Mutations in a minibinder against a Natronomonas universal stress protein

The target, a universal stress protein from Natronomonas or possibly one domain of it, had the sequence: MHVLVPIDGSDASMRALDEAFESEPMHVTALTVIDPTDPSYVAPEELPADAPATYPGASDAWWEAARDQAKQVCTEARERDPGVPLETEIEEGDPADIILSYVDEADVDAVVLGSHGHGGYTDATLGTVADEVSRKADTTVTLVR

The starting design, a 91-residue minibinder, had the sequence: SYERYAFVAYTAYRKVMAHQYILLDLEDLLSEEDINYYLAMVKNYIEIFKYYAAKVKSKEAEEAYKEMIDFVKENKGSEELKEILLSYLLN

Predicted complex (target, then binder):
Amino acid sequence: MHVLVPIDGSDASMRALDEAFESEPMHVTALTVIDPTDPSYVAPEELPADAPATYPGASDAWWEAARDQAKQVCTEARERDPGVPLETEIEEGDPADIILSYVDEADVDAVVLGSHGHGGYTDATLGTVADEVSRKADTTVTLVR
Amino acid sequence: SYERYAFVAYTAYRKVMAHQYILLDLEDLLSEEDINYYLAMVKNYIEIFKYYAAKVKSKEAEEAYKEMIDFVKENKGSEELKEILLSYLLN
């Protein structure tokens, strides 16, 4: 059983990873997706004067910060010492698109998702990634709160 | 660079379409708080798209923008939400 766990370093995503380990799978892939629309790596005070507040993905500095964070998230996954085979992957693009493509291409048997990622919006929202993946994936999707 | 701008614009377009779908096709499943959250998110992604699409000035970006508008205009969902979304797109 190959389990895919998208992770972003949030507590919810890391709980999802721990839940996947506890299911005693043959293989876990911890997948981090660098989303080029993510504003986290651009401080508002550093934006060009003519820019909207969300200028993600366009500069070398943004990409360097995003890749460093993705590597750190992968390191945190490996440091959990899971006792099962673990692979970490870094991809770039829309998280839902990337997750769905990975499921189709890598013979994934199950996806385990945190119910929401970073951002800290209301706990009433499932998040667009969890919604889209749950609706479209051809495999079991488990949401971890 | 052009490739990066196109990548950001494409990703923003995907997010706009996903949020428009949730707001208009799945409205009955949403609380008022959920609706306000998704409206704020889609407004931001529309602004990101417009900025980077203007840098790219490609046929693909123009077609994506038209698709965003047509999806809203042709949708059978809430006229109130459609008016708000069109205001984000057209302003």
């Amino acid at each position: 059983m190959h389990v895919l766990v998208p992770i972003d370093g949030s507590d919810a995503s890391m709980r999802a990873l721990d839940e996947a380990f506890e299911s005693e799978p043959m293989h876990v892939t911890a997948l981090t997706v660098i989303d080029p629309t993510d504003p986290s790596y651009v401080a508002p005070e550093e934006l060009p004067a003519d820019a909207p507040a969300t200028y993600p993905g366009a500069s070398d500095a943004w990409w360097e910060a995003a890749r460093d964070q993705a590597k750190q998230v992968c390191t945190e996954a490996r440091e959990r010492d899971p006792g099962v085979p673990l692979e970490t992957e870094i991809e770039e693009g829309d998280p839902a698109d990337i997750i769905l493509s990975y499921v189709d291409e890598a013979d994934v048997d199950a996806v385990v998702l945190g119910s929401h990622g970073h951002g800290g919006y209301t706990d009433a929202t499932l998040g667009t990634v969890a919604d889209e993946v749950s609706r479209k994936a051809d495999t079991t999707v488990t949401l971890v709160r | 660079s052009y490739e990066r701008y196109a990548f950001v614009a494409y990703t923003a377009y995907r997010k706009v379409m996903a949020h428009q779908y949730i707001l208009l096709d799945l409205e009955d499943l949403l609380s008022e708080e959920d609706i306000n959250y998704y409206l704020a998110m889609v407004k931001n992604y529309i602004e990101i798209f417009k900025y980077y699409a203007a840098k790219v000035k490609s046929k693909e970006a123009e077609e994506a923008y038209k698709e965003m508008i047509d999806f809203v205009k042709e949708n059978k969902g809430s006229e109130e939400l459609k008016e708000i979304l069109l205001s984000y797109l057209l302003n």

The site comprised target loops around Asp35–Thr37, Pro52–Ala58, Gly93–Asp94 and Tyr121–Gly127, with helical residues including Asp60, Trp63, Asp97, Thr128 and Glu132. The binder faced this acidic, partly nonpolar surface with its first two helices. All structures and binding outcomes came from computational prediction, and none was measured experimentally.

1. Predicted affinity after Val8Ile stood level with that of the running best, the starting design, which was kept. In binder helix 1, valine had rested on target Gly57, and the longer isoleucine also reached Ala58. Binder Tyr52 meanwhile lost its hydrogen bond to the backbone of target Pro56, which may have offset the added packing.

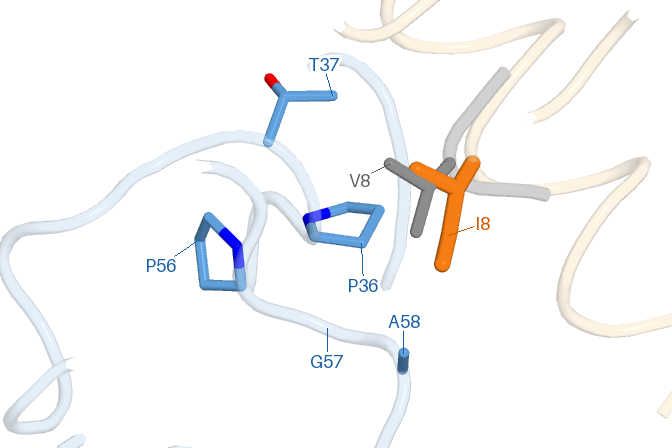
Val8Ile near target Gly57 and Ala58, with the old side chain gray, the new one orange and target residues blue. Dashes in these pictures mark polar contacts in a single prediction; the discussion ignores those that don't recur across predictions.

2. With Arg4His/Lys15Pro/Tyr37Leu/Tyr51Phe, the complex was predicted to form far less readily. No reliable binding arrangement emerged. In helix 1, Arg4 had formed a salt bridge with target Asp60, and Lys15 with Asp35 and Asp94. In helix 2, Tyr37 had lain against target Tyr121, and Tyr51 against Pro52 and Tyr55. Lost charge pairing and a helix-disrupting proline were plausible causes, but could not be separated.

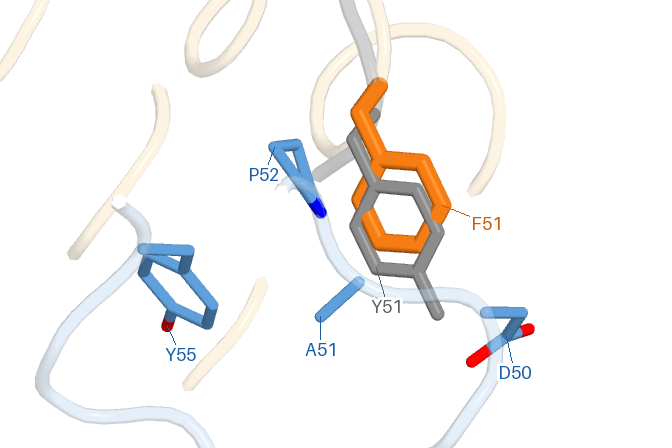
Tyr51Phe near target Pro52 and Tyr55.

3. Modelled affinity following Arg14Met/Ile22Leu/Leu26Ile/Tyr38Leu decreased sharply relative to the running best. The mutant could not be placed on the target with confidence. Arg14, in helix 1, had paired with target Asp97 and Glu132, which neutral methionine cannot do. Ile22 had contacted target Thr128, while Leu26 and Tyr38 only grazed the surface, making the lost charge the likeliest explanation.

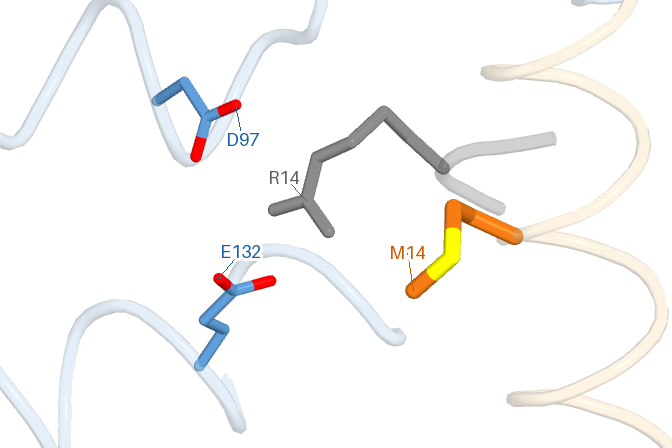
Arg14Met near target Asp97 and Glu132.

4. With Ser1Phe/Phe7Asp/Tyr37His/Tyr52Asn, the binder was expected to bind worse. Phe7, in helix 1, had nestled among target Pro36, Trp63, Glu92 and Gly93, whereas aspartate, poorly suited to nonpolar surfaces and a neighboring carboxylate, held no lasting contact. Asn52 touched target Tyr55 but gave up the tyrosine's hydrogen bond to Pro56 and packing on Ala58. His37 still met target Tyr121, and position 1 remained peripheral.

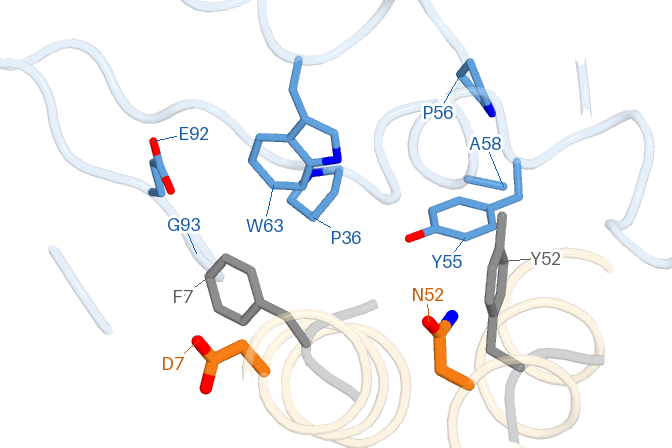
Phe7Asp/Tyr52Asn near target Pro36, Tyr55, Pro56, Ala58 and Trp63.

5. The Thr11Val mutant was predicted to bind about equally well and was not retained. Threonine in helix 1 had sat against target Pro36, Thr37 and Asp94. The similarly shaped valine preserved these contacts and added Gly93, suggesting that the hydroxyl was dispensable.

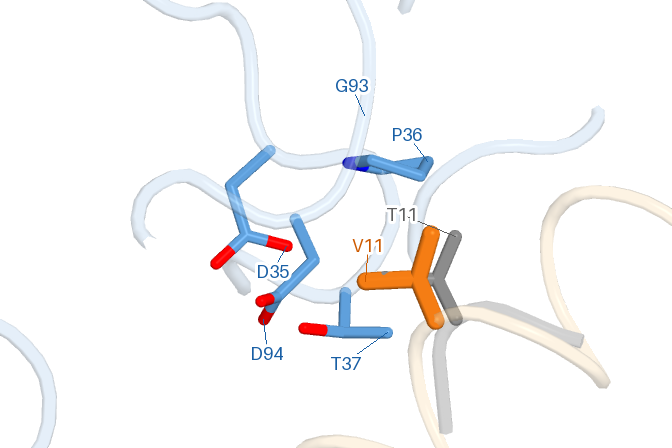
Thr11Val near target Pro36, Thr37, Gly93 and Asp94.

6. Computed affinity after Arg4Ala stood below that of the running best. Arginine had both paired with target Asp60 and lain against Trp63, while alanine only brushed Ala58. New hydrogen bonds from binder Tyr10 and Asn44 evidently did not compensate. This single mutation indicated that the long, cationic side chain was useful despite the nearby positive charge of target Arg67.

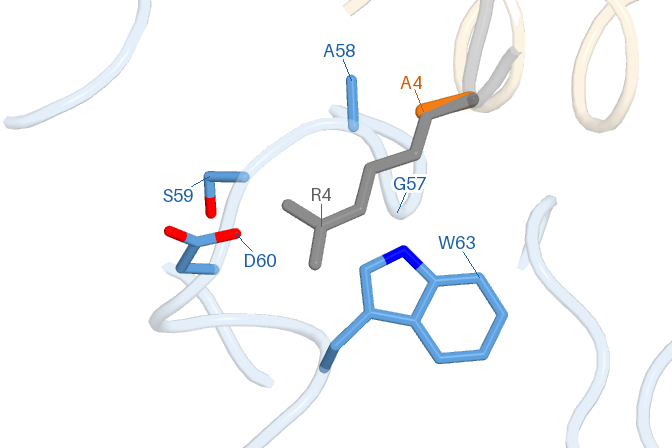
Arg4Ala near target Ala58, Asp60 and Trp63.

7. With Ile48Leu, the complex was predicted to form more readily, and this mutant became the running best. Isoleucine in helix 2 had contacted target Pro56, whereas leucine spanned Pro56 and Thr37. Branching farther from the backbone probably let it reach both loops. Binder Tyr10 also gained a hydrogen bond to target Asp97, although that bond had appeared earlier without improvement.

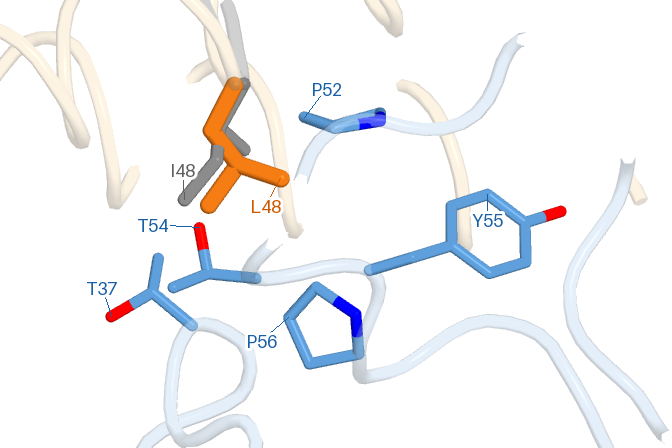
Ile48Leu near target Thr37 and Pro56.

8. Following Phe7Trp, predicted affinity fell far below that of the running best. Tryptophan retained contact with target Glu92 but lost Pro36, Trp63 and Gly93, and binder Arg4 and Tyr5 came away from target Ala58. The larger ring apparently did not fit where phenylalanine had, disturbing the start of helix 1.

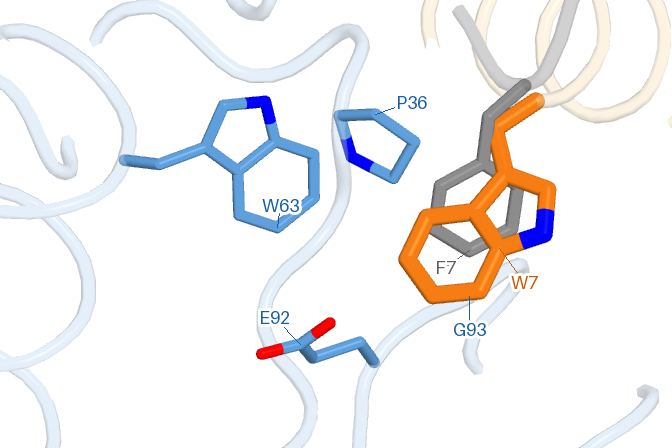
Phe7Trp near target Pro36, Trp63, Glu92 and Gly93.

9. When Arg4Ile/Tyr38Trp was introduced, the binder was expected to bind much worse. Isoleucine only skimmed the target, forfeiting arginine's salt bridge to Asp60, hydrogen bond to the Ala58 backbone and packing on Trp63. In helix 2, Trp38 exchanged target Ala124 for Tyr121, Thr125 and Thr128. The decline agreed with Arg4Ala, although the bulky tryptophan may have contributed.

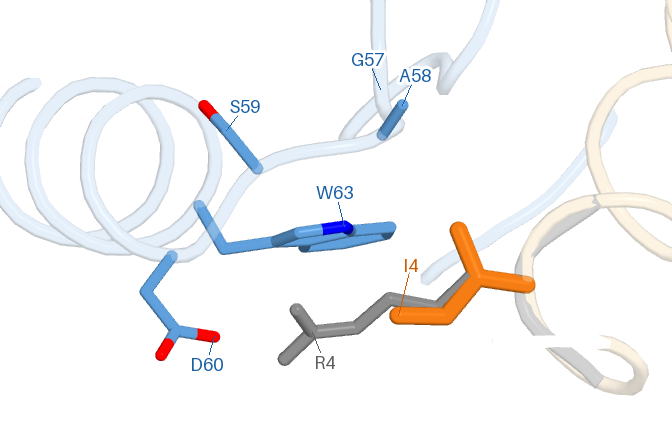
Arg4Ile near target Ala58, Asp60 and Trp63.

10. The Lys15Phe/Tyr37Asn mutant was predicted to bind far worse. Its position on the target was uncertain. Phenylalanine could not reproduce the lysine's salt bridges to target Asp35 and Asp94, and asparagine lacked the ring that had covered target Thr122 and Ala124. Either loss could have been responsible.

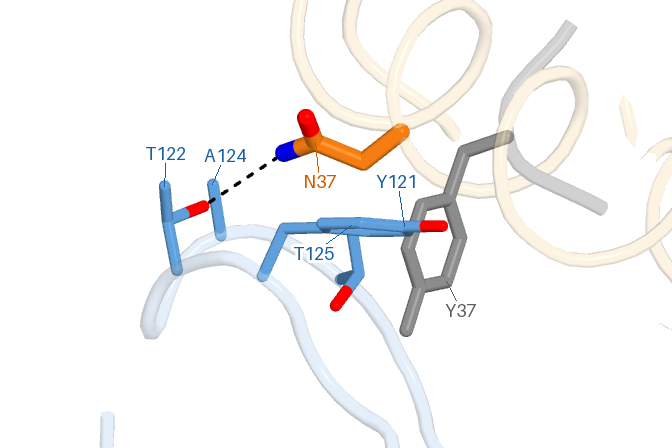
Tyr37Asn near target Tyr121, Thr122 and Ala124.

11. Modelled affinity after Val8Ile, now combined with Leu48, stood level with that of the running best, which was kept. Isoleucine again extended from target Gly57 to Ala58, but binder Tyr5 lost its contact with Ala58. One nonpolar contact seemed to have replaced another.

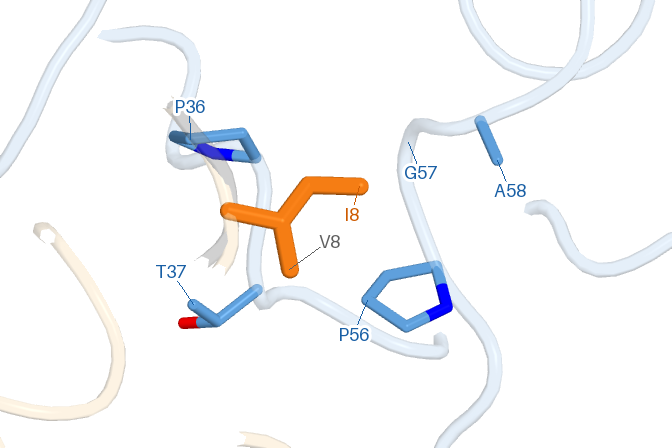
Val8Ile near target Pro36, Gly57 and Ala58.

12. With Arg14Met/Lys15Asp/Tyr37Arg/Glu47Arg, the complex was expected to form much less readily. No dependable bound structure resulted. The helix 1 mutations removed the positive charges that had faced target Asp35, Asp94, Asp97 and Glu132 and introduced a negative one, which probably caused repulsion. Binder position 37 also lost its aromatic ring, while Glu47 had been marginal, beside target Pro52.

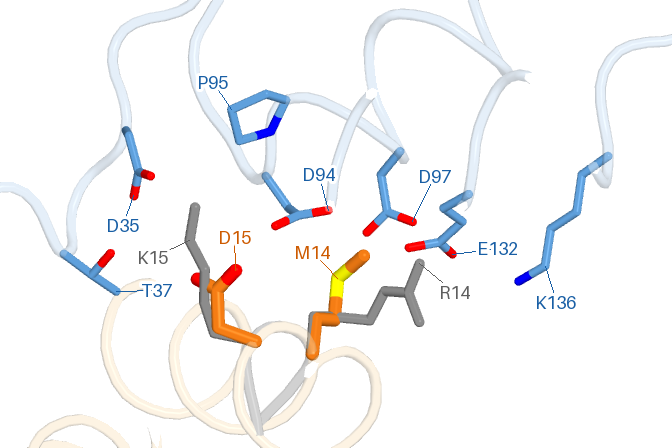
Arg14Met/Lys15Asp, overlaid on the earlier design's pose, near target Asp35, Asp94, Asp97 and Glu132.

13. Predicted affinity following Val8Ile/Thr11Val/His19Asn/Met41Gln increased, and the mutant became the running best with all of these mutations. Ile8 added target Ala58 and Val11 added Gly93, as each had done alone without benefit. Asn19 largely withdrew from target Thr128, which histidine had contacted, and neither residue at binder position 41 engaged the target steadily. Small packing gains may have combined, but the contributions of Asn19 and Gln41 were not isolated.

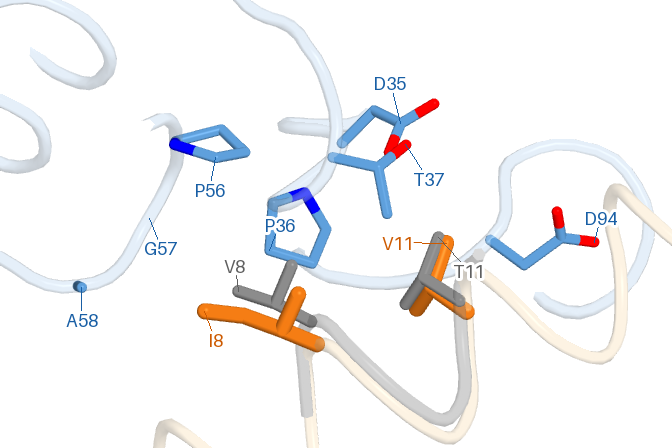
Val8Ile/Thr11Val near target Pro36, Thr37, Gly57, Ala58 and Asp94.

14. With Arg4Ser/Tyr5Trp/Phe7Leu/Leu48Ala, the binder was computed to bind worse. Serine lost the arginine's bonds to target Asp60 and Ala58, and Trp5 made no stable contact where tyrosine had grazed Ala58. Leu7 kept target Pro36 and Trp63 but not Glu92 or Gly93, while Ala48 exchanged target Thr37 for Tyr55. Shortening several contacting side chains together probably loosened the fit.

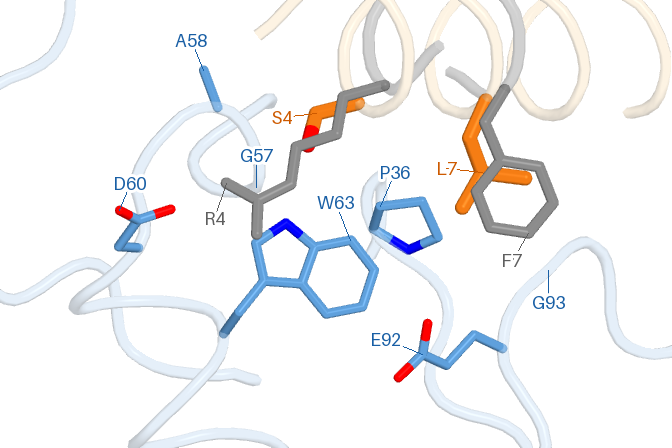
Arg4Ser/Phe7Leu near target Pro36, Asp60, Trp63, Glu92 and Gly93.

15. The Arg14Ile/Tyr51Arg mutant was predicted to bind far worse. It settled into no convincing position. Arg14 had formed salt bridges with target Asp94 and Glu132, and the Tyr51 ring had rested on target Pro52. The result matched the earlier mutants with a nonpolar residue at binder position 14, although each carried other mutations.

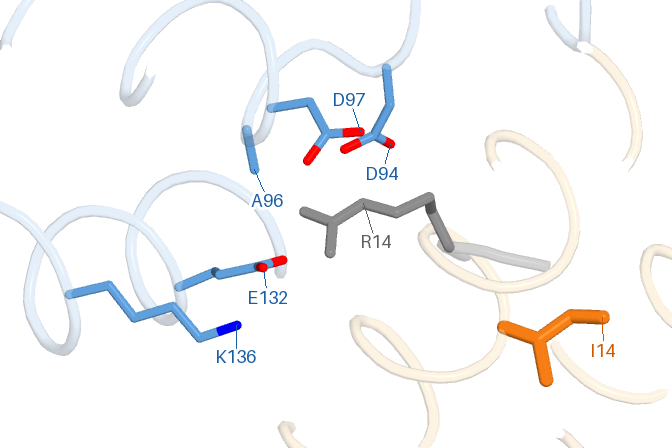
Arg14Ile, overlaid on the earlier design's pose, near target Asp94, Asp97 and Glu132.

16. Computed affinity after Ala9Val/Ser58Thr stood above that of the running best, and both mutations were carried forward. Neither binder position, 9 in helix 1 or 58 in a loop, touched the target consistently before or after. Binder Tyr5 regained packing on target Ala58, while binder Asp34 lost a hydrogen bond to target Thr125. The contacts did not clearly explain the gain, which may have arisen within the binder's fold.

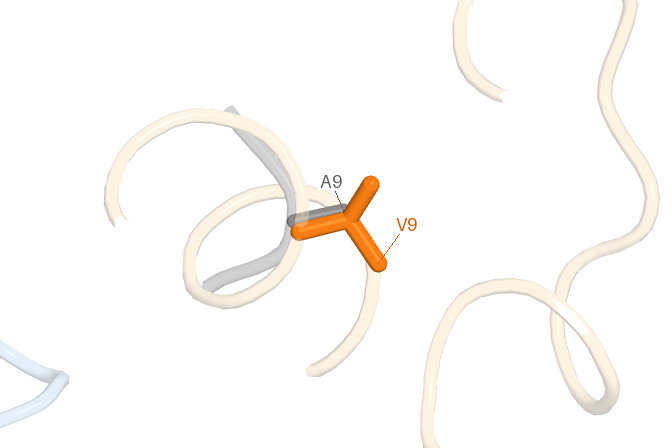
Ala9Val, with no target residue close enough to be drawn.

17. With Arg14Lys, the complex was predicted to form about as readily, and arginine was kept. Lysine maintained the salt bridge to target Asp97 and packing on Asp94, but lost the salt bridges to Asp94 and Glu132. Positive charge here therefore seemed to matter more than arginine's particular bonding pattern.

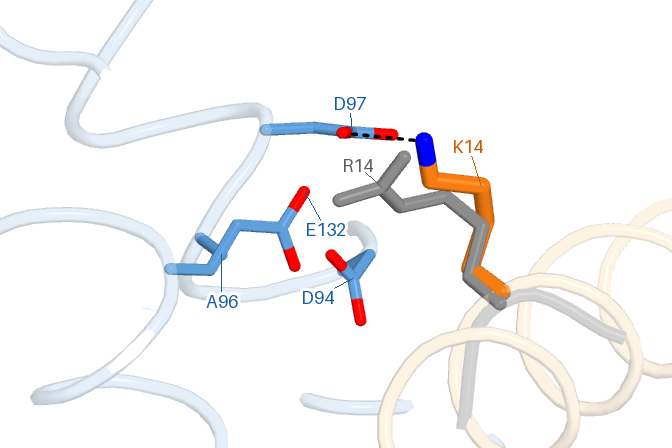
Arg14Lys near target Asp94, Asp97 and Glu132.

The best design overall was mutant 16, which carried Val8Ile/Ala9Val/Thr11Val/His19Asn/Met41Gln/Ile48Leu/Ser58Thr. It was predicted to bind far better than the starting design, through a confidently modelled interface.

Its sequence was: SYERYAFIVYVAYRKVMANQYILLDLEDLLSEEDINYYLAQVKNYIELFKYYAAKVKTKEAEEAYKEMIDFVKENKGSEELKEILLSYLLN

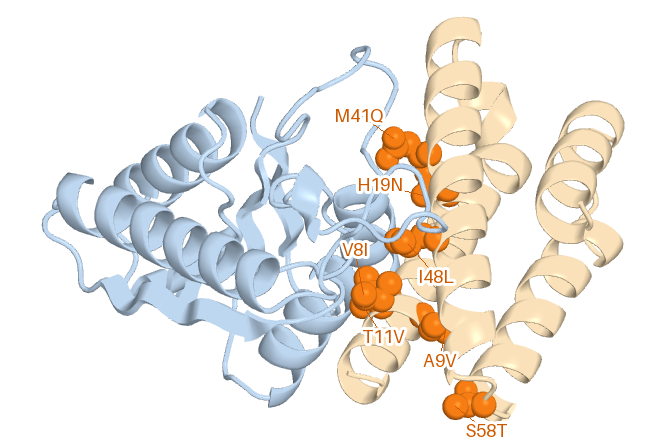
The final complex, with the target pale blue, the binder pale orange and side chains differing from the start as orange spheres.

The predictions favored a binder whose first helix combined positive charges with closely fitted nonpolar side chains. Arginine suited binder position 4, against target Asp60 and Trp63. Arginine or lysine suited position 14, near target Asp97, and lysine was retained at 15, between target Asp35 and Asp94, although it was never mutated alone. Phenylalanine best fitted position 7, against target Pro36 and Trp63, and modest branched residues suited 8 and 11, over the target loops. In helix 2, leucine was preferred at 48, linking target Thr37 and Pro56, while tyrosines at 37, 51 and 52 supplied packing whose individual value remained untested. The predictions argued against tryptophan at binder position 7 and against replacing Arg4 with a short neutral residue. On evidence from combined mutations only, they also disfavored aspartate at 7 and any loss of positive charge at 14 or 15.